Engineer: The target is the ATP synthase epsilon chain, with this sequence: MARTPFQVEILSPEGEVFNDEVEMLSTRTAVGSIGVLANHQPLLALLEPAELRLYRSESDVLTFAQGEGYLQMSGNHALVLVDEVYERDQIDVGDLRERLRKVEERLSSAEDDSEEQRTAQREQRRFEAFIKMAEGPSGS

The starting design, a 64-residue minibinder, is our initial template: SKGRTVDIDISNLSLDEIKRVLKFALSFGINVIFKDGDKIVEEVDAKESNDEDEVIEKIKKYRQ

This is the structural model for those sequences.
Amino acid sequence: MARTPFQVEILSPEGEVFNDEVEMLSTRTAVGSIGVLANHQPLLALLEPAELRLYRSESDVLTFAQGEGYLQMSGNHALVLVDEVYERDQIDVGDLRERLRKVEERLSSAEDDSEEQRTAQREQRRFEAFIKMAEGPSGS
Amino acid sequence: SKGRTVDIDISNLSLDEIKRVLKFALSFGINVIFKDGDKIVEEVDAKESNDEDEVIEKIKKYRQ
């Protein structure tokens, strides 16, 4: 059974990552998992690092690893603003581990309770979450 | 040169929520257009020096 499509726009500092119609968007917010369909009531949700799924149909699903950000649904248009996002299959764990090392160096030199420290802590949490999503806890 | 711009409907947002999303978007260099339905309430250019509290005060005055 076909669902009504709605526009989803995903932006990161690197640019527009997605801008097309989907039938459903699902992700995790600070207060739990959320699913969004067309004509969903207006909302603004704080996003935590998690999987973001875009359902173009029941069998056509795009899966992203998303960082922190906001999801706004208004006017039958979903806007996803995130600090970093990758298609799940394109996560480069080696790159993330190297970036994690660099962030840990920044933390070791950052002043306590500084903007530099807070920024580096957010980056550290994001990289750790992305690595966890890519590697998983399963016994492979 | 070409800044990316997002439209954010404020009709159901608190001033605190508006400030948080503004702060987040500006940190990415993304321009923000705050709307109340079809009305443009405030435009914020990420390339300019912005006082976030001043933007919030303008929105607060609009709502009065």

Analyst: All the structures and binding outcomes here come from computation, not from measurement.

Engineer: Is binding to the target preserved when the binder carries the edit F28W?

Analyst: No, predicted binding is reduced. Phe28, on the binder's first helix, rests against the target's Pro13 and Asp83. With tryptophan there is no reliable bound structure to inspect, but the larger ring may be hard to fit between those loop residues. Phe28 stays in the template.

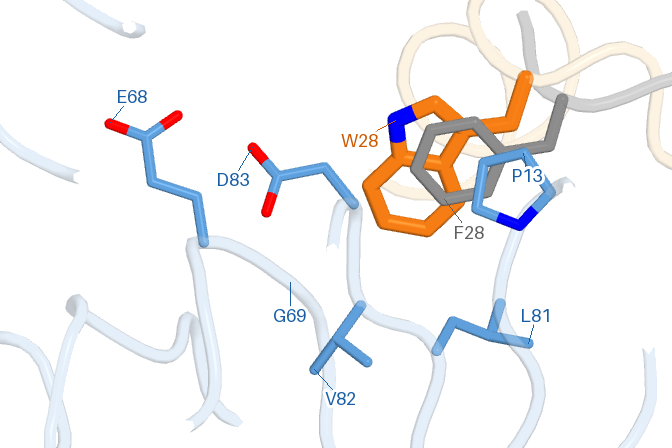
The F28W site near target Pro13 and Asp83, with the old side chain in gray, the new one in orange and target residues in blue. Throughout, dashed lines are the polar contacts of just the one model drawn; the discussion ignores those that don't recur across predictions.

Engineer: How would you characterise the impact of I8S on the bound state?

Analyst: The modelled bound state is destabilised. Ile8, on the binder's first strand, only grazes the target's Gln72 and Leu79, and the serine design cannot be placed with confidence. So little direct contact is at stake that the side chain's bulk may matter more for supporting the binder itself.

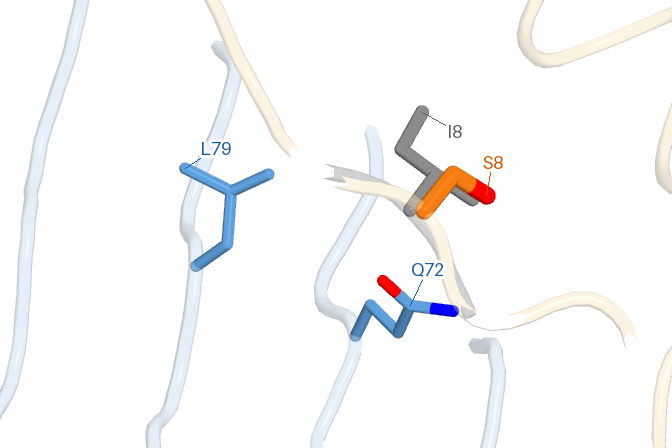
I8S laid onto the earlier design's pose, beside target Gln72 and Leu79.

Engineer: If the R20Y design were made, would it lose grip on the target?

Analyst: Yes, its grip is expected to loosen. Arg20, on the binder's first helix, just brushes the target's Tyr70. Tyrosine replaces a flexible, charged side chain with a rigid ring, and the binding pose becomes uncertain. That faint original contact doesn't explain the loss.

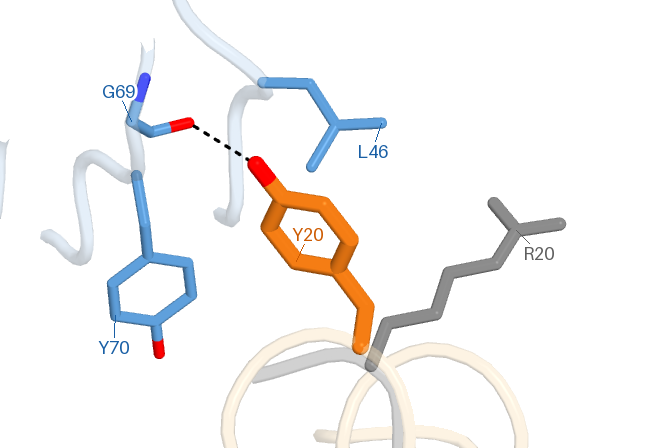
R20Y with target Leu46, Gly69 and Tyr70.

Engineer: Does I8Q disrupt the binder's association with the target?

Analyst: No, predicted association is about the same. The pose shifts, and Gln8 lies against the target's Leu44 and Tyr70, hydrogen-bonding to the latter, while binder Ile30 settles onto target Leu81. These contacts bring no net gain, so the template keeps Ile8. Since glutamine is tolerated and serine isn't, size may count for more here than hydrophobicity.

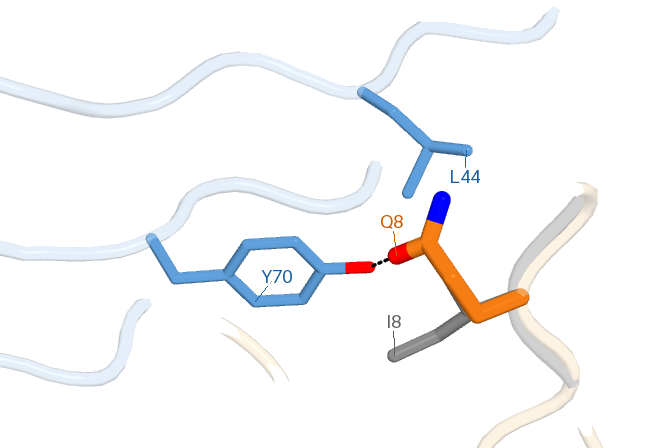
I8Q with target Leu44 and Tyr70, the old binder laid onto the new pose.

Engineer: Is the I30L design predicted to bind the target more strongly?

Analyst: No, it appears comparable. Ile30 sits in a binder loop, at the fringe of the target's Leu11 and Leu81. Leucine makes fuller contact with Leu81, but rearranging a side chain of the same size seems to add too little. The edit isn't kept.

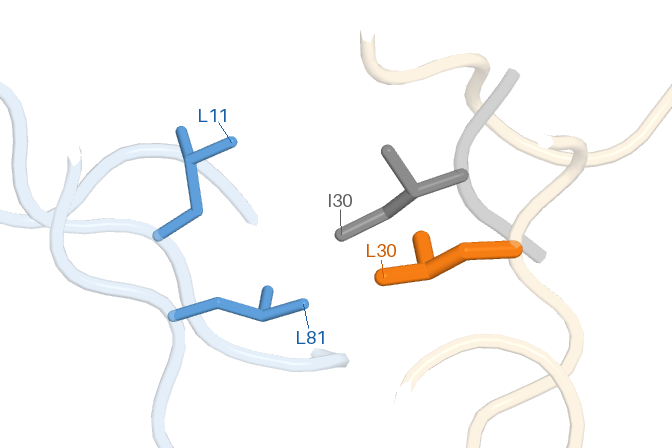
I30L with target Leu11 and Leu81.

Engineer: Relative to the template, is the F24V design a tighter or a looser binder?

Analyst: Looser, by prediction. Phe24 extends from the binder's first helix across the target's Glu68, Gly69, Tyr70, Leu81 and Val82. Glycine has no side chain, which leaves room for a flat ring to lie close. Valine probably cannot span that patch, and no dependable pose emerges for it.

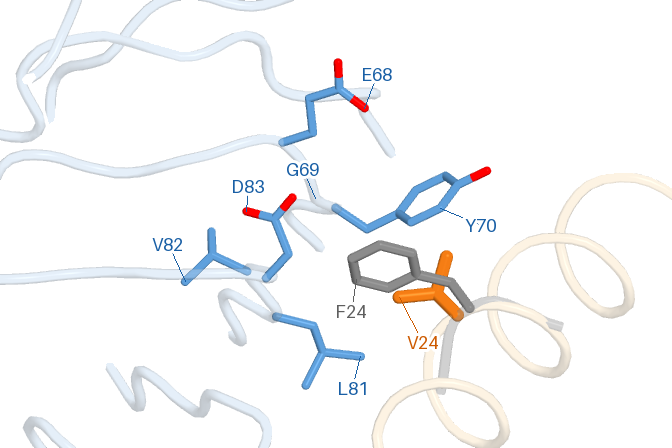
F24V with target Glu68, Gly69, Tyr70, Leu81, Val82 and Asp83.

Engineer: Is binding preserved with V6I?

Analyst: Yes, essentially preserved in the prediction, though with some doubt. Val6, on the binder's first strand, nestles against the target's Leu11 and Leu79. Isoleucine offers similar hydrophobic chemistry with an extra carbon, but its pose is uncertain, so I can't say those contacts survive. Val6 stays.

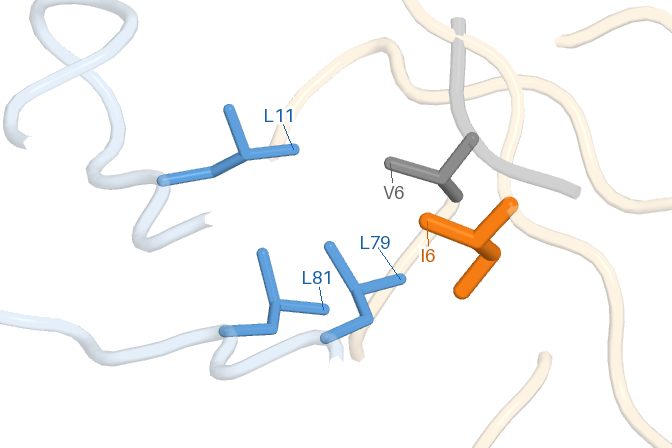
V6I with target Leu11, Leu79 and Leu81.

Engineer: What does I30F do to the bound state?

Analyst: The modelled bound state is greatly stabilised. Where the binder's Ile30 only skims target Leu11 and Leu81, phenylalanine presses against both and reaches Ser12 and Pro13 too. The broad ring plausibly covers this largely nonpolar patch in a way that neither isoleucine nor leucine manages in this design. I30F becomes part of the template.

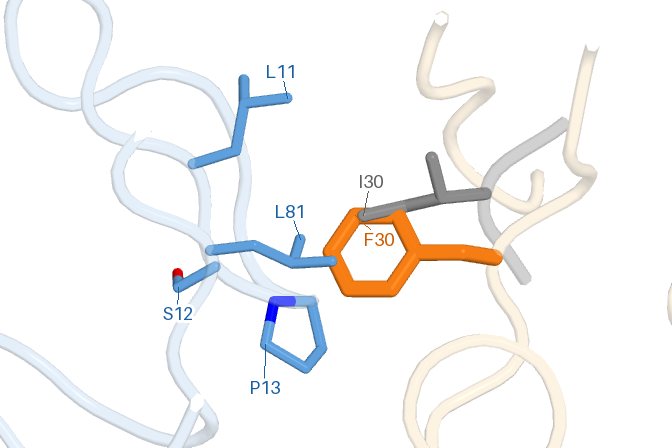
I30F with target Leu11, Ser12, Pro13 and Leu81.

Engineer: Would the D9T design lose grip on the target?

Analyst: Yes, the prediction is a looser grip. Asp9, on the binder's first strand, makes a backbone hydrogen bond to target Gln72, and it also touches and hydrogen-bonds to Ser74. Threonine keeps the backbone bond but loses Ser74 altogether. Its hydroxyl seems a poor substitute for a carboxylate accepting a bond from that serine.

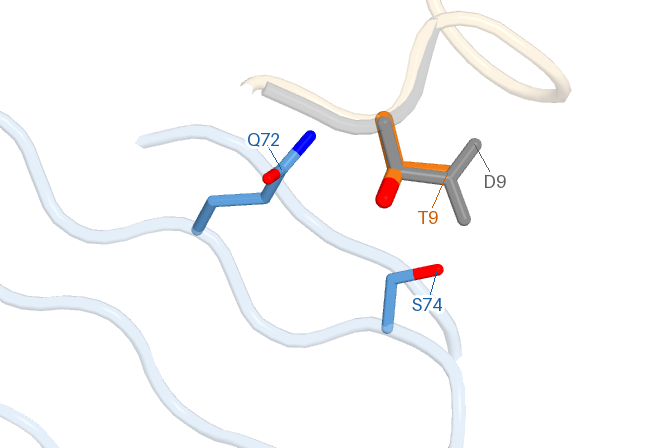
D9T with target Gln72 and Ser74.

Engineer: Does N12W disrupt association with the target?

Analyst: Yes, computed association is weakened. Asn12, in a binder loop, leans on the target's Pro42. Tryptophan keeps that contact, spreads onto Leu43, Leu44 and Ser74, and hydrogen-bonds to Ser74. The contacts don't account for the result, and they show that touching more of the target need not improve a design.

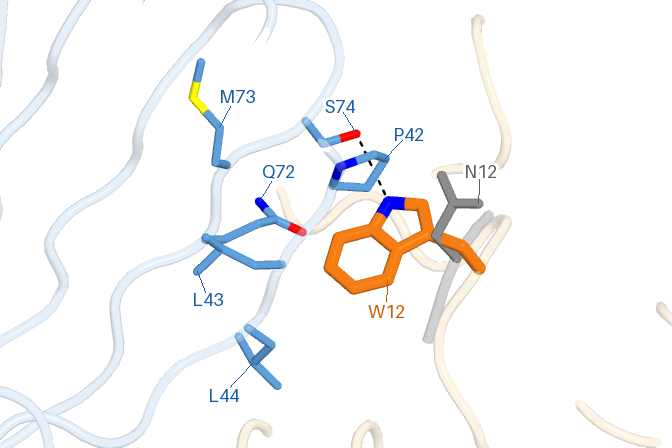
N12W with target Pro42, Leu43, Leu44 and Ser74.

Engineer: With Phe30 now in the template, is an I8S design predicted to bind more strongly?

Analyst: No, it appears to bind far more weakly. The binder's Ile8 still has only glancing contact with target Gln72 and Leu79, and serine again leaves the pose unresolved. The ring at position 30 doesn't compensate, which fits the idea that the strand needs a substantial side chain here.

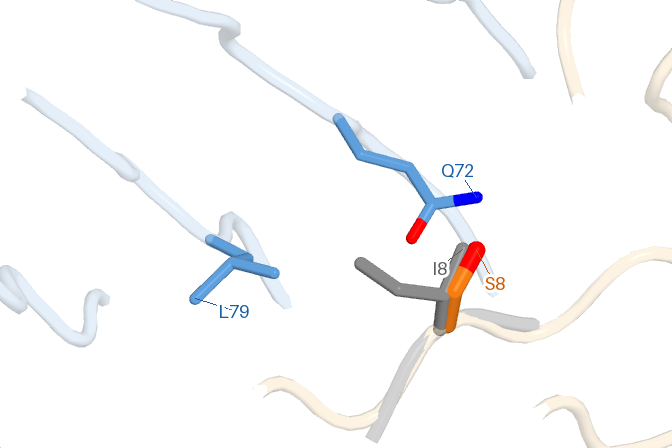
I8S laid onto the pose of the Phe30 template, beside target Gln72 and Leu79.

Engineer: Is the F28E design a tighter or a looser binder than the template?

Analyst: Much tighter, according to the prediction. Glutamate gives up the ring's contact with target Pro13, stays against Asp83, and forms a salt bridge with Arg122 on a target helix. Binder Arg4 now rests on Pro13. Sitting near the negative Asp83 should cost something, but the salt bridge, which neither phenylalanine nor tryptophan can make, probably outweighs it. The template now carries I30F and F28E.

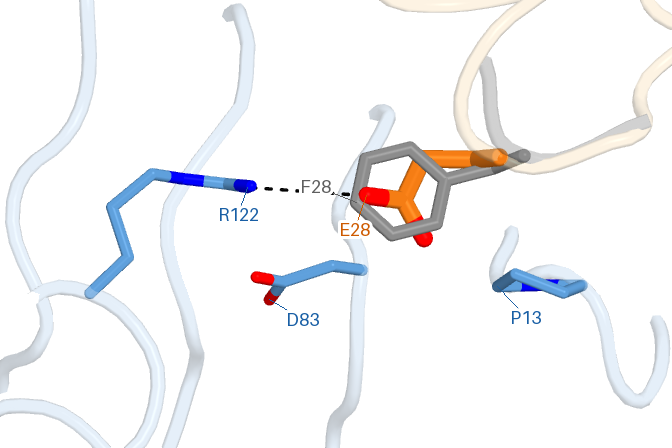
F28E with target Pro13, Asp83 and Arg122.

Engineer: Is binding preserved in the V21I design?

Analyst: Yes, predicted binding is essentially unchanged. Val21, on the binder's first helix, sits against the target's Tyr70. Isoleucine holds that contact and extends to Leu81, which binder Phe24 and Phe30 already cover, so there may be little left to gain. The template keeps valine.

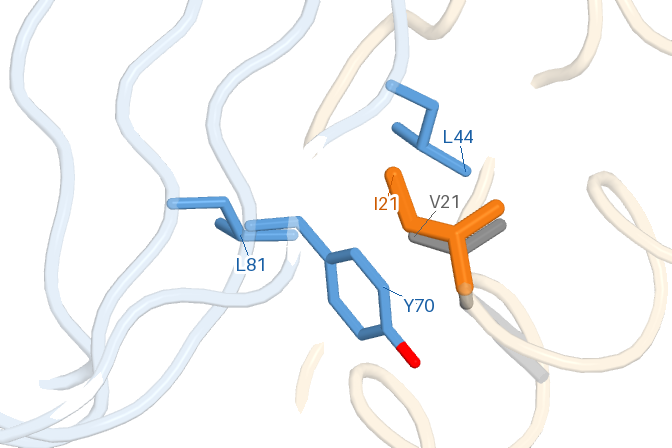
V21I with target Leu44, Tyr70 and Leu81.

Engineer: How would you characterise the effect of N12V on the bound state?

Analyst: It is predicted to be destabilised. Valine touches the target's Pro42 just as the binder's Asn12 does, so the contacts offer no explanation. With both a large and a small hydrophobic replacement faring worse, asparagine's polarity or backbone preferences may suit this loop.

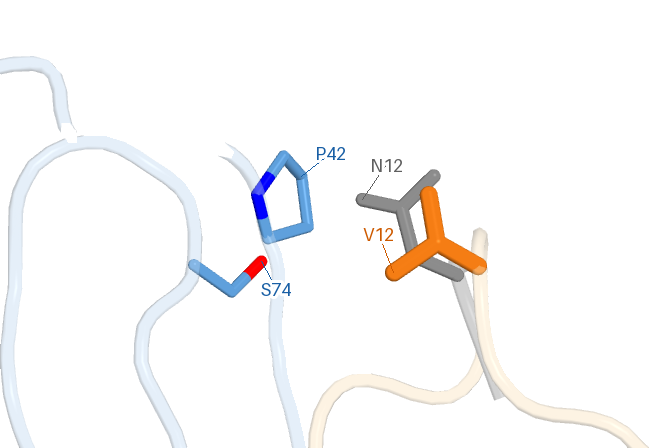
N12V with target Pro42 and Ser74.

Engineer: If the F24I design were made, would it lose its hold on the target?

Analyst: Yes, its hold is expected to loosen greatly. In this template, binder Phe24 covers target Glu68, Gly69, Tyr70, Leu81, Val82 and also Asp83. Isoleucine, like valine, yields no trustworthy pose. Both are hydrophobic but branch close to the backbone, which suggests that this site depends on the ring's reach and flat shape.

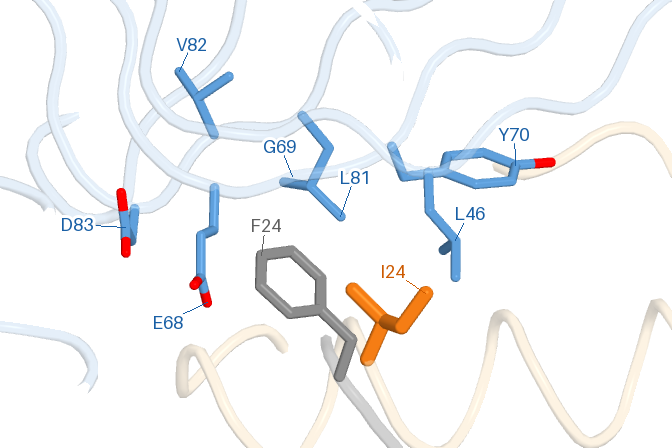
F24I with target Glu68, Gly69, Tyr70, Leu81, Val82 and Asp83.

Engineer: Does D9Y disrupt the binder's association with the target?

Analyst: Yes, association is impaired in the prediction. Tyrosine keeps the backbone hydrogen bond to target Gln72 and still touches Ser74, but no longer hydrogen-bonds to it. Binder Arg4 also comes away from target Pro13. Threonine and tyrosine both lose the bond to Ser74, making it the likeliest reason aspartate does better.

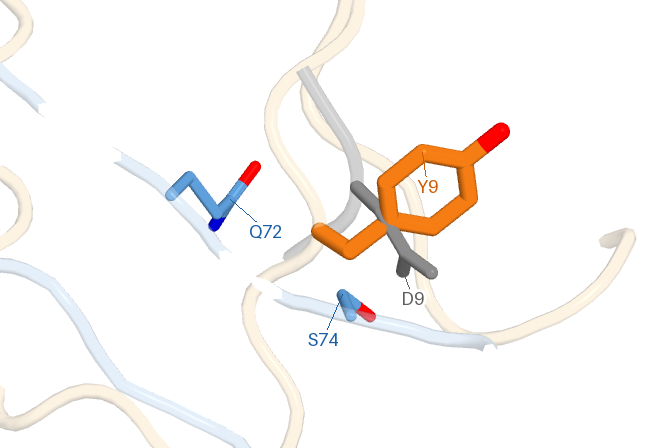
D9Y with target Gln72 and Ser74.

Engineer: Is the T5I design predicted to bind more strongly?

Analyst: No, it looks comparable. Thr5, on the binder's first strand, hardly reaches the target's Leu11, and the same goes for isoleucine. Added hydrophobicity presumably has little to act on there, and Thr5 stays.

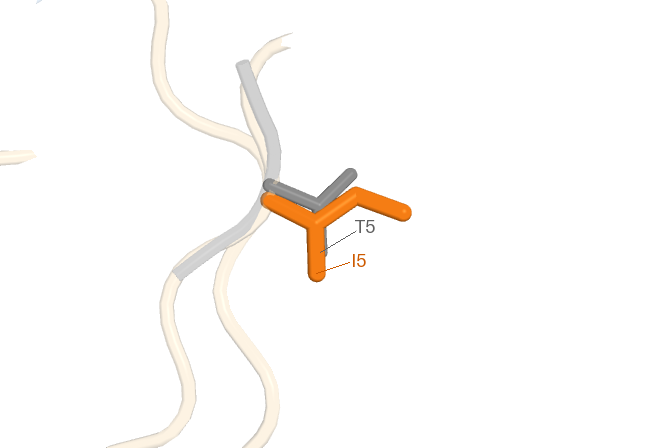
T5I, with no target residue close enough to be drawn.

Engineer: Relative to the template, does F30I give a tighter or a looser binder?

Analyst: Neither, as predicted affinity roughly matches the template's. Isoleucine retains target Pro13 but gives up the ring's packing on Leu11, Ser12 and Leu81. Elsewhere, binder Val21 gains target Leu44, while binder Arg4 loses Pro13. The ring's large earlier benefit thus seems to depend on context, perhaps because Glu28 now helps secure this end of the interface. With no gain from reverting, Phe30 stays.

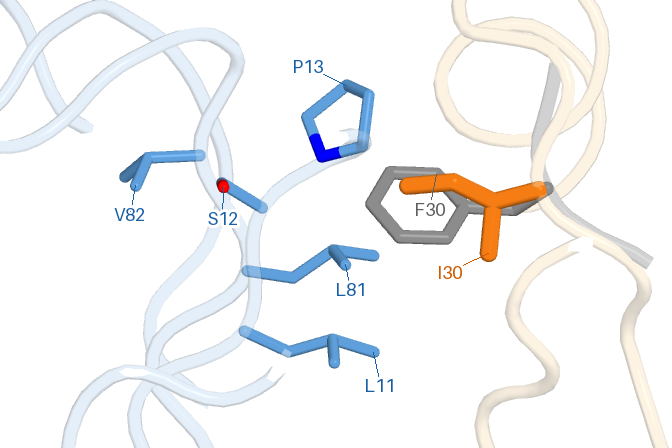
F30I with target Leu11, Ser12, Pro13, Leu81 and Val82.

Engineer: Is binding to the target preserved with D7E?

Analyst: Yes, computed binding is about the same. Asp7, on the binder's first strand, is only marginally in touch with target Leu79. Glutamate is longer and carries the same charge, but it finds no new partner, so the edit isn't kept.

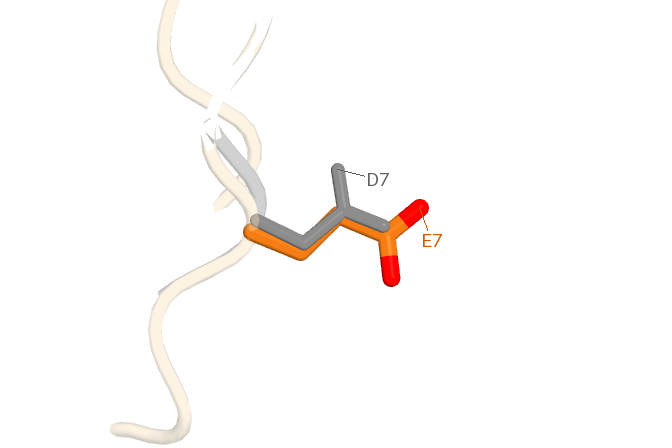
D7E, with no target residue near enough to be shown.

Engineer: Which design comes out best overall?

Analyst: The one carrying I30F and F28E, which has a confidently modelled interface and is predicted to bind far better than the start. Its sequence is: SKGRTVDIDISNLSLDEIKRVLKFALSEGFNVIFKDGDKIVEEVDAKESNDEDEVIEKIKKYRQ

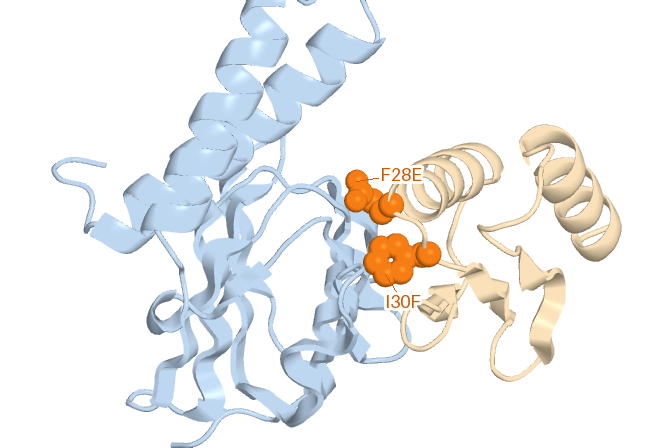
The whole final complex, with the target in pale blue, the binder in pale orange and the side chains changed by F28E and I30F as orange spheres.

Engineer: So what does this target want from a binder?

Analyst: The predictions favor nonpolar cover over the target's strands, with well-placed polar partners at the edges. Binder position 24 wants a broad ring like phenylalanine over target Gly69, Tyr70 and Leu81. Position 28 favors glutamate, within reach of target Arg122, and position 9 favors aspartate, hydrogen-bonded to target Ser74. Phenylalanine at 30 covers target Leu11 through Pro13 and Leu81, although isoleucine does about as well once Glu28 is present.

Around these, binder Val6 meets the target's Leu11, Leu79 and Leu81, and binder Val21 meets its Tyr70. Binder Leu13 and Glu17 rest on target Leu44, and binder Arg4 on target Pro13, though no edit tests those positions. Conservative edits at binder positions 5, 7 and 21 make little difference.

The predictions argue against valine or isoleucine at 24, tryptophan at 28, and replacements at 9 that give up the bond to target Ser74. They also disfavor serine at 8, tyrosine at 20 and hydrophobic replacements for Asn12, so even a binder residue with little target contact may be worth keeping.